The target is Sigma-70 region 2 from Cyanophyceae.

Target sequence: MNTPVKQNVKLETLKLFQEYEKNPKTRLRNKILELNFGLVRREAHHWVHQCPESYEDLVQVGSLGLIRAIERFSIGKGHAFSSFAIPYIRGEIQHYLREKNIQFVFPDAG

Starting nanobody, numbered sequentially along the chain: DVQLQASGGGSVQAGGSLRLSCVASQNISDPFISGWYRQVPGSQRERVALIILTHEYYAGSVEGRFTISRDNAKNSIYLQMNNLKPEDSAVYYCRAISYRKYWGQGTQVTVSS

The predicted pose of the binder on its target:
Amino acid sequence: MNTPVKQNVKLETLKLFQEYEKNPKTRLRNKILELNFGLVRREAHHWVHQCPESYEDLVQVGSLGLIRAIERFSIGKGHAFSSFAIPYIRGEIQHYLREKNIQFVFPDAG
Amino acid sequence: DVQLQASGGGSVQAGGSLRLSCVASQNISDPFISGWYRQVPGSQRERVALIILTHEYYAGSVEGRFTISRDNAKNSIYLQMNNLKPEDSAVYYCRAISYRKYWGQGTQVTVSS
Repeated sequence: MNTPVKQNVKLETLKLFQEYEKNPKTRLRNKILELNFGLVRREAHHWVHQCPESYEDLVQVGSLGLIRAIERFSIGKGHAFSSFAIPYIRGEIQHYLREKNIQFVFPDAG
Repeated sequence: DVQLQASGGGSVQAGGSLRLSCVASQNISDPFISGWYRQVPGSQRERVALIILTHEYYAGSVEGRFTISRDNAKNSIYLQMNNLKPEDSAVYYCRAISYRKYWGQGTQVTVSS
């Protein structure tokens, strides 16, 4: 009896991705995001001590990176999801730190 | 294109309350970020309150006075603002993120003594 005794974020994440690849619903994406949200918190915590931005803004931005990683990840390519996702999270935070303005970018609104 | 329409702004005396609403023109399936921002002319837009999945985050200046909520069945995001202060005067903007990023048009809140 292997699965019920072991609580493993990695194993549960793979199970959710198997389901997500068959039927990419936003609800499944959000479950994967919730399960792996600690990656965002860890990155935000690292950056909050190196810039004037709030932890909450870094979490928001990092969450966008994690979503991008979820949408691009493929099972069976030999990568752990956490290793795949960290560059996406970090990249979004770094991009945010270069940008200063969180403006409304909806084109029809001008 | 999906449009967000913010409403519920207006003028109120200090200590008063307002409830802002933000309604999407189309169903936004399972948003993972919903939020409110505000901007005073000449300043950068600042975060007031967010929901990321089930987690709520507030700016320190509004914590305990403002409450964000979301009703996905009505495609709506709300901001209940209690014990308003003159420094809360701003244009308030809503945001939702699902597949795409959506911003609402602003609604003016003016708090006088």

All structures and binding effects here are model predictions, and experiments might show something different.

Design 1, F32G/Y57S, is expected to hurt. In the starting baseline, the binder's F32 in CDR1 lies against target L33, S63, L64 and I67, while its Y57 in CDR2 rests on target E56 and V59. The variant cannot be placed reliably. Removing two rings probably gives up too much buried surface, though their separate costs are unknown.

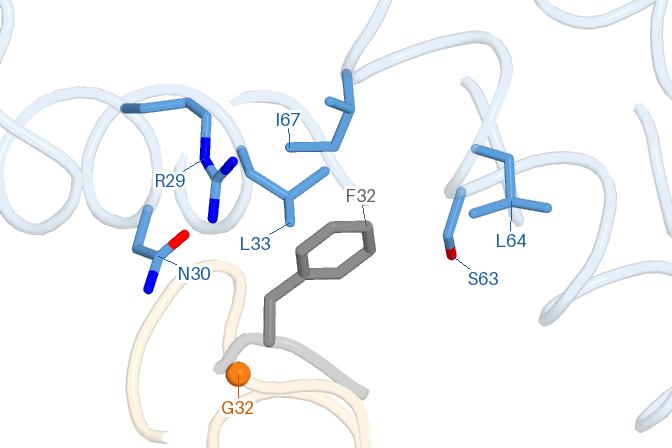
F32G laid onto the baseline pose near target L33, S63, L64 and I67, with the old side chain gray, the new one orange and target residues blue. Dashes in these pictures mark polar contacts in a single prediction; the discussion ignores those that don't recur across predictions.

Design 2, R95D/S98P, is a poorer predicted binder. These CDR3 positions only graze the target, R95 at Q60 and S98 at R29, and the variant's pose is uncertain. Such light contacts explain little, but either the charge reversal or proline's constraint on the backbone could unsettle the loop.

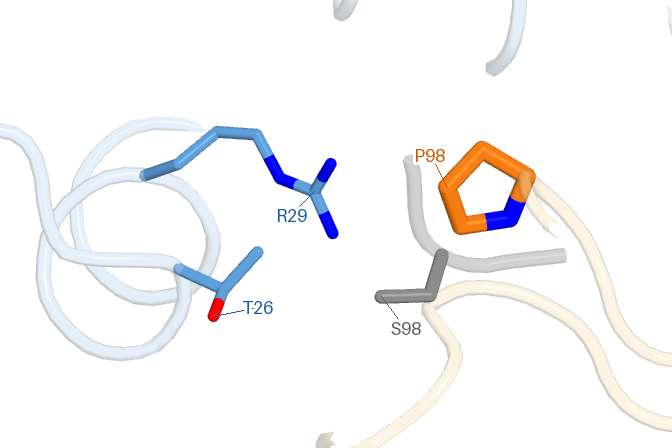
S98P laid onto the baseline pose, with target T26 and R29.

In design 3, S29K/I52H is expected to hurt. The binder's S29 in CDR1 just reaches target T26, whereas its I52 in CDR2 sits against target F37, V59 and Q60. No dependable pose emerges. A polar histidine may suit that largely greasy patch poorly, but the lysine could also be responsible.

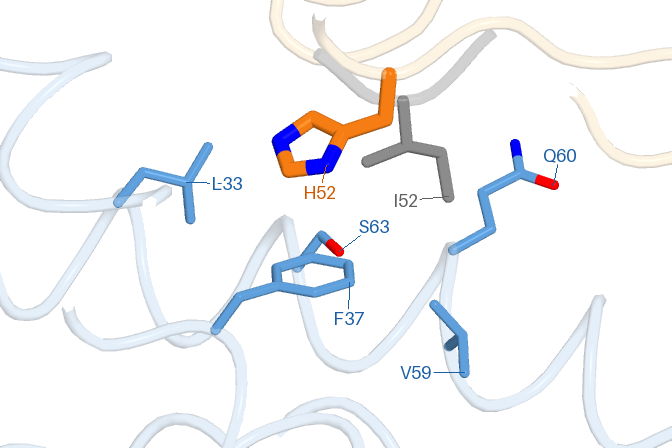
I52H laid onto the baseline pose, with target F37, V59 and Q60.

Design 4 makes the single change S29E and is a better predicted binder. Glutamate, like serine, only brushes target T26, so direct contacts do not explain the gain. A negative charge may complement the target's nearby R27 and R29. S29E enters the baseline.

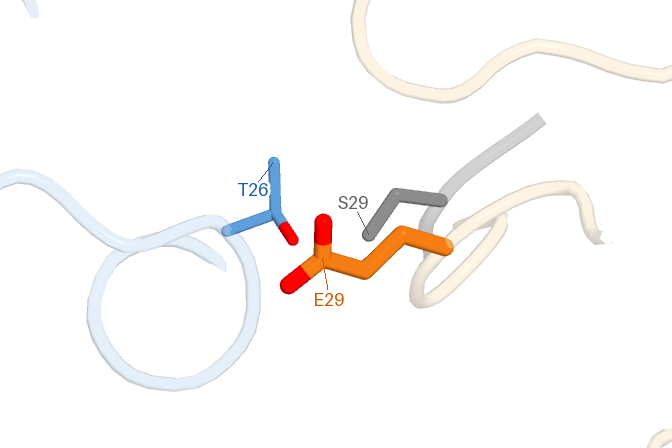
S29E beside target T26.

Y99P, in design 5, leaves predicted binding about the same. The CDR3 tyrosine skims target R29, and proline skims both R29 and E71. The neighbouring binder residue S98 loses a backbone hydrogen bond to target R29, so neither that bond nor the ring seems essential here. The baseline keeps Y99.

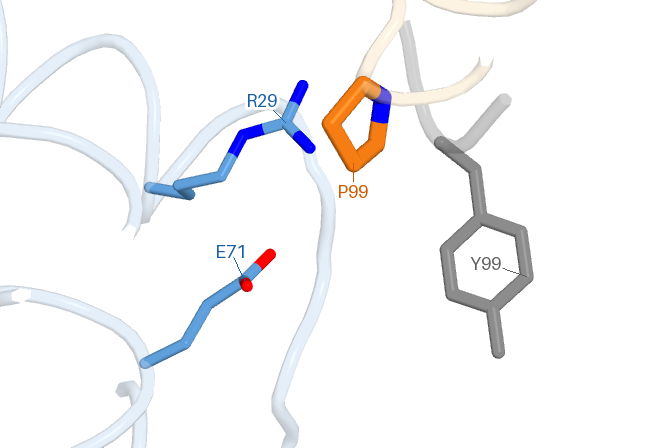
Y99P with target R29 and E71.

Design 6, S98V, is expected to hurt badly. The baseline's S98 hydrogen-bonds through its backbone to target R29, while the valine variant has no trustworthy pose. Design 5 shed that bond without penalty, so the likelier problem is that a branched, nonpolar side chain disturbs the loop's shape or fit.

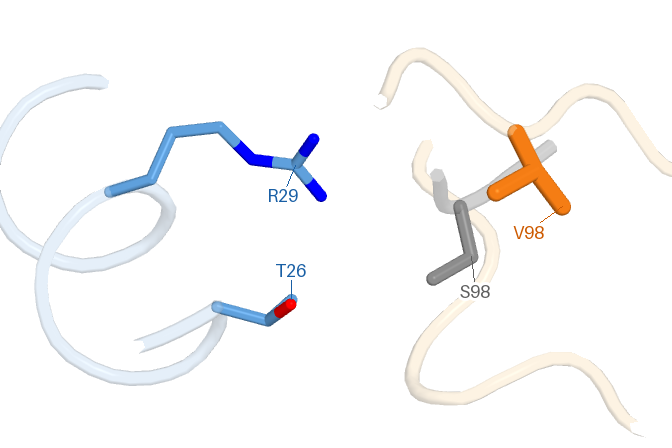
S98V with target T26 and R29.

With T54S/Y57K, design 7 is a much poorer predicted binder. In CDR2, T54 has only a glancing contact with target E34, and Y57 covers target E56 and V59. The variant's placement is uncertain. Lysine could in principle pair with E56, but it lacks the ring's flat surface. That loss is a plausible cause, though the two changes are not separated.

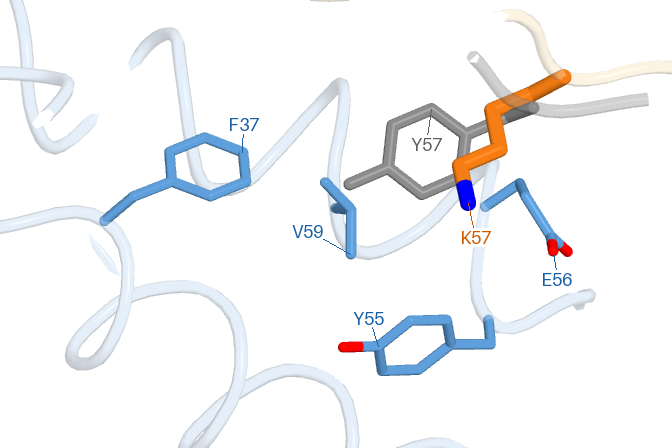
Y57K with target F37, E56 and V59.

Design 8 carries L53V, which is expected to help. Leucine at this CDR2 position touches target N30, L33 and E34, and valine keeps the latter two. The binder's T54 now meets target E34 and hydrogen-bonds to it, and its Y57 reaches target F37, although its D30 loses some contact with target T26. The shorter side chain may let CDR2 settle closer to the helix. The baseline becomes S29E/L53V.

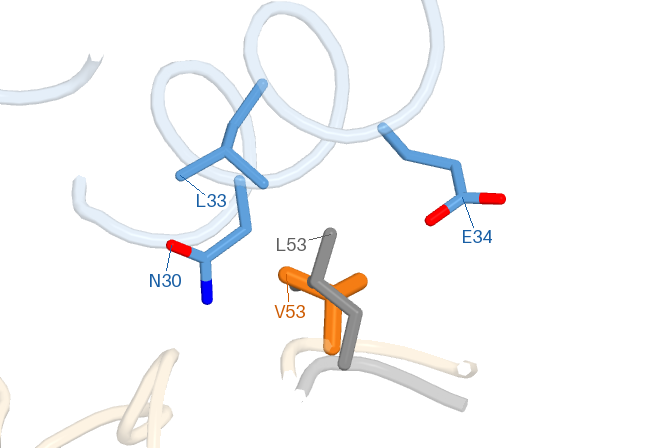
L53V with target N30, L33 and E34.

I97Y makes design 9 a poorer predicted binder. Both side chains at this CDR3 position lean on target L64, and the binder's I52 even adds a contact with target S63. The contacts do not account for the decline, though a compact aliphatic group may fit beside L64 more easily than a phenol.

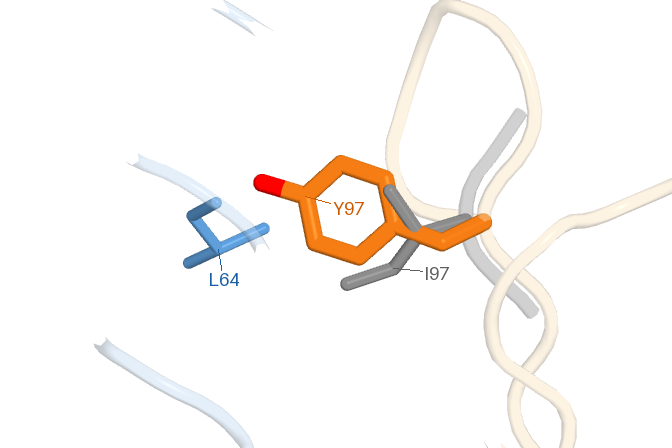
I97Y beside target L64.

Design 10, Y57F, is expected to make little difference. Phenylalanine covers target F37, E56 and V59 just as tyrosine does, suggesting that the hydroxyl is dispensable. Elsewhere, the binder's D30 gains contacts with target T26 and R27, and its I52 with target S63, to no clear benefit. Y57 stays in the baseline.

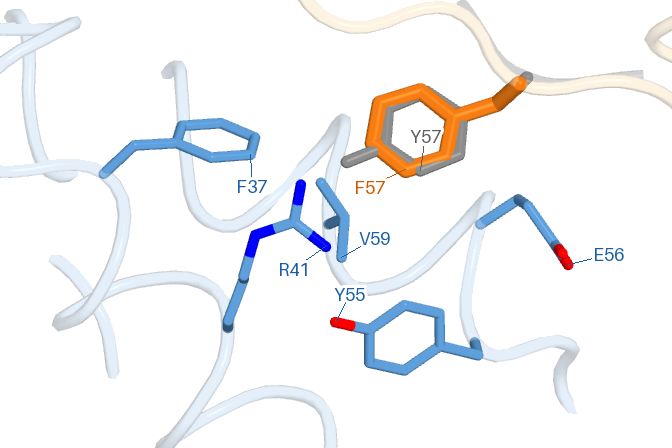
Y57F with target F37, E56 and V59.

Design 11 combines I33M/T54S and is a better predicted binder. In CDR1, the binder's I33 hardly reaches target Q60 and L64, whereas the longer, flexible methionine lies against both. In CDR2, serine keeps threonine's hydrogen bond to target E34 with less surface contact. The extra D30 and I52 contacts of design 10 reappear, and the binder's framework R47 loses its salt bridge to target E56.

Methionine's reach is an appealing explanation, but neither change is tested alone. Keeping the hydrogen bond with serine also points toward Y57K as the trouble in design 7. The baseline is now S29E/I33M/L53V/T54S.

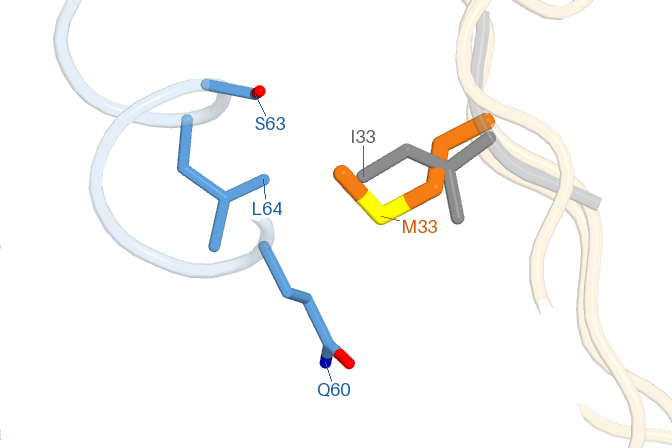
I33M with target Q60, S63 and L64.

In design 12, Y57F/S98L is expected to hurt considerably. F57 retains the ring's contacts with target F37, E56 and V59, but L98 loses the backbone bond to target R29 and finds no stable partner. The binder's D30 loses its hydrogen bond to target T26 and its contact with target R27, and its R47 no longer bonds to target S54. Since Y57F was neutral earlier, suspicion falls on leucine.

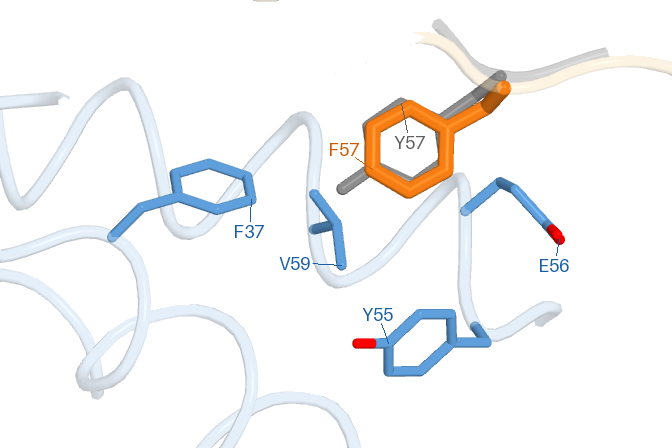
Y57F with target F37, Y55, E56 and V59.

Design 13, P31F, is a poorer predicted binder. Either residue at this CDR1 position makes only marginal contact with target R29 and N30. The binder's E29 gains a salt bridge to target R27 and a backbone bond to target N30. However, its D30 loses its own backbone bond to N30 and its contact with R27, and its Y99 leaves target T26. Proline may serve mainly to hold the loop in shape.

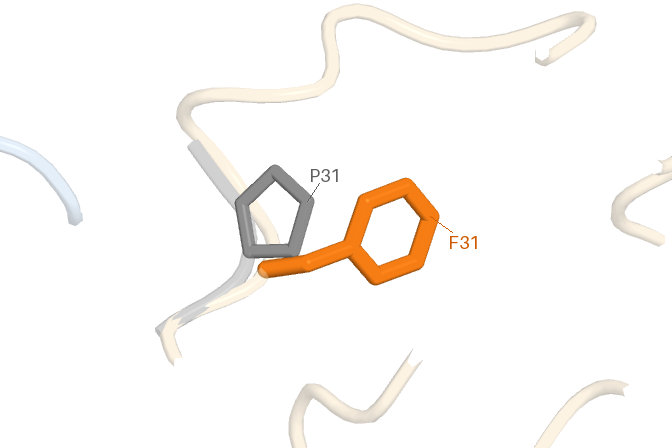
P31F, with no target residue close enough to be drawn.

F32Y/Y57M, in design 14, is expected to hurt a great deal. The binder's F32 contacts target R29, L33, L64 and I67, but tyrosine keeps only L33 and I67. M57 holds target E56 and V59 while losing F37. The binder's M33 also slips off target L64, although its R47 regains the salt bridge to target E56. A hydroxyl in a hydrophobic patch and a missing aromatic contact could each contribute.

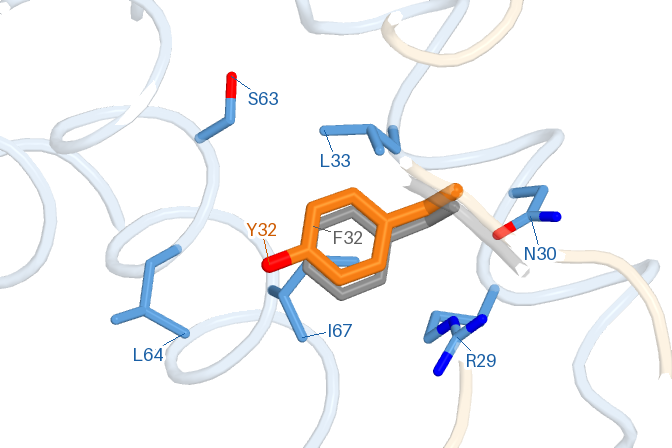
F32Y with target R29, L33, L64 and I67.

Design 15 takes S98L alone and is a far poorer predicted binder. The backbone bond to target R29 gives way to a faint touch. The binder's D30 loses contact with target R27, its Y99 leaves target T26, and its R47 trades a hydrogen bond to target S54 for one to Q60. Leucine is thus enough to explain design 12. Together with the valine and proline variants, this suggests that the loop needs something small or polar here.

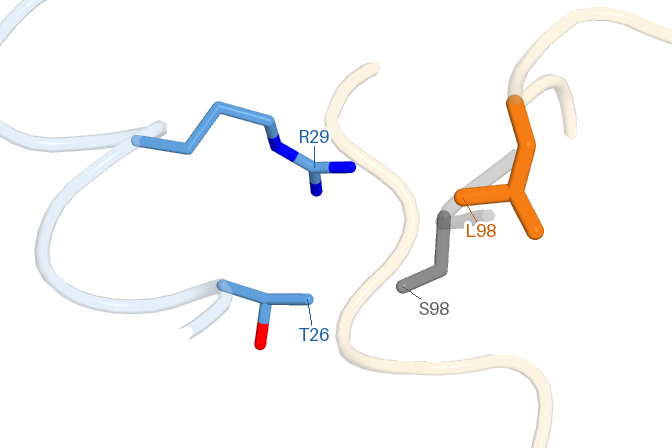
S98L with target T26 and R29.

Design 16 applies Y57F to the current baseline, and predicted binding is essentially unchanged. The ring still meets target F37, E56 and V59, and other contacts hold. Phenylalanine therefore substitutes well on two backgrounds, while every design with a nonaromatic residue here fares worse, albeit always alongside a second change. The baseline retains tyrosine.

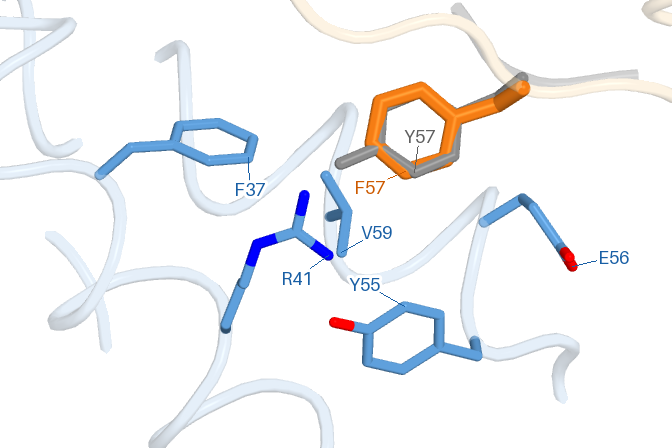
Y57F with target F37, R41, E56 and V59.

Design 17, H55K, is expected to hurt severely. The CDR2 histidine hydrogen-bonds to target E34 and rests against both E34 and F37, whereas lysine makes no lasting contact. The binder's S54 also loses its bond to E34, its D30 loses a backbone bond to target R29, and its I52 shifts from target V59 to Q60. Positive charge near E34 seems a poor substitute for a ring that both bonds and packs.

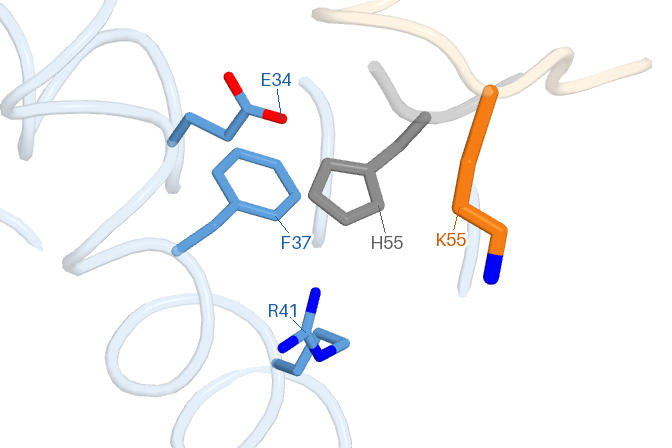
H55K with target E34, F37 and R41.

The best design overall is design 11, carrying S29E/I33M/L53V/T54S. It is a far better predicted binder than the start, and its interface is modelled with confidence.

Final sequence: DVQLQASGGGSVQAGGSLRLSCVASQNIEDPFMSGWYRQVPGSQRERVALIIVSHEYYAGSVEGRFTISRDNAKNSIYLQMNNLKPEDSAVYYCRAISYRKYWGQGTQVTVSS

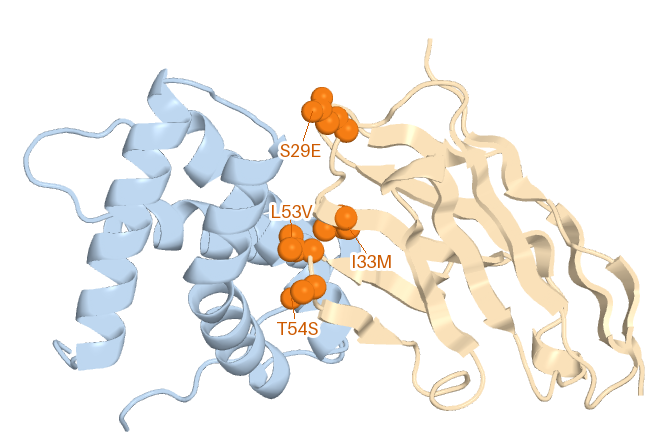
The final complex, with the target pale blue, the binder pale orange and side chains that differ from the start as orange spheres.

The predictions favor a binder that covers this target's helical face with closely fitted nonpolar groups. In CDR1, that means F32 against target L33, L64 and I67, probably aided by M33 reaching target Q60 and L64. In CDR2, it means I52 against target F37, V59 and S63, a compact V53 against target N30, L33 and E34, and tyrosine or phenylalanine at 57 over target F37, E56 and V59.

Polar contacts complete the modelled interface. The binder's H55 and a small hydroxyl residue at 54 hydrogen-bond to target E34. Its D30 engages target T26, R27, R29 and N30, with glutamate preferred over serine next door at 29. Framework Y37 and L50 meet target Q60, and framework R47 pairs with target D57, though none of these three, nor D30, is varied.

The predictions also favor keeping the binder's P31, I97 and S98, while its position 99 tolerates proline. They argue most clearly against valine or leucine at 98 and lysine at 55, and also against phenylalanine at 31 and tyrosine at 97. With less certainty, since the evidence comes from paired changes, they discourage replacing F32 or I52, or giving up the ring at 57.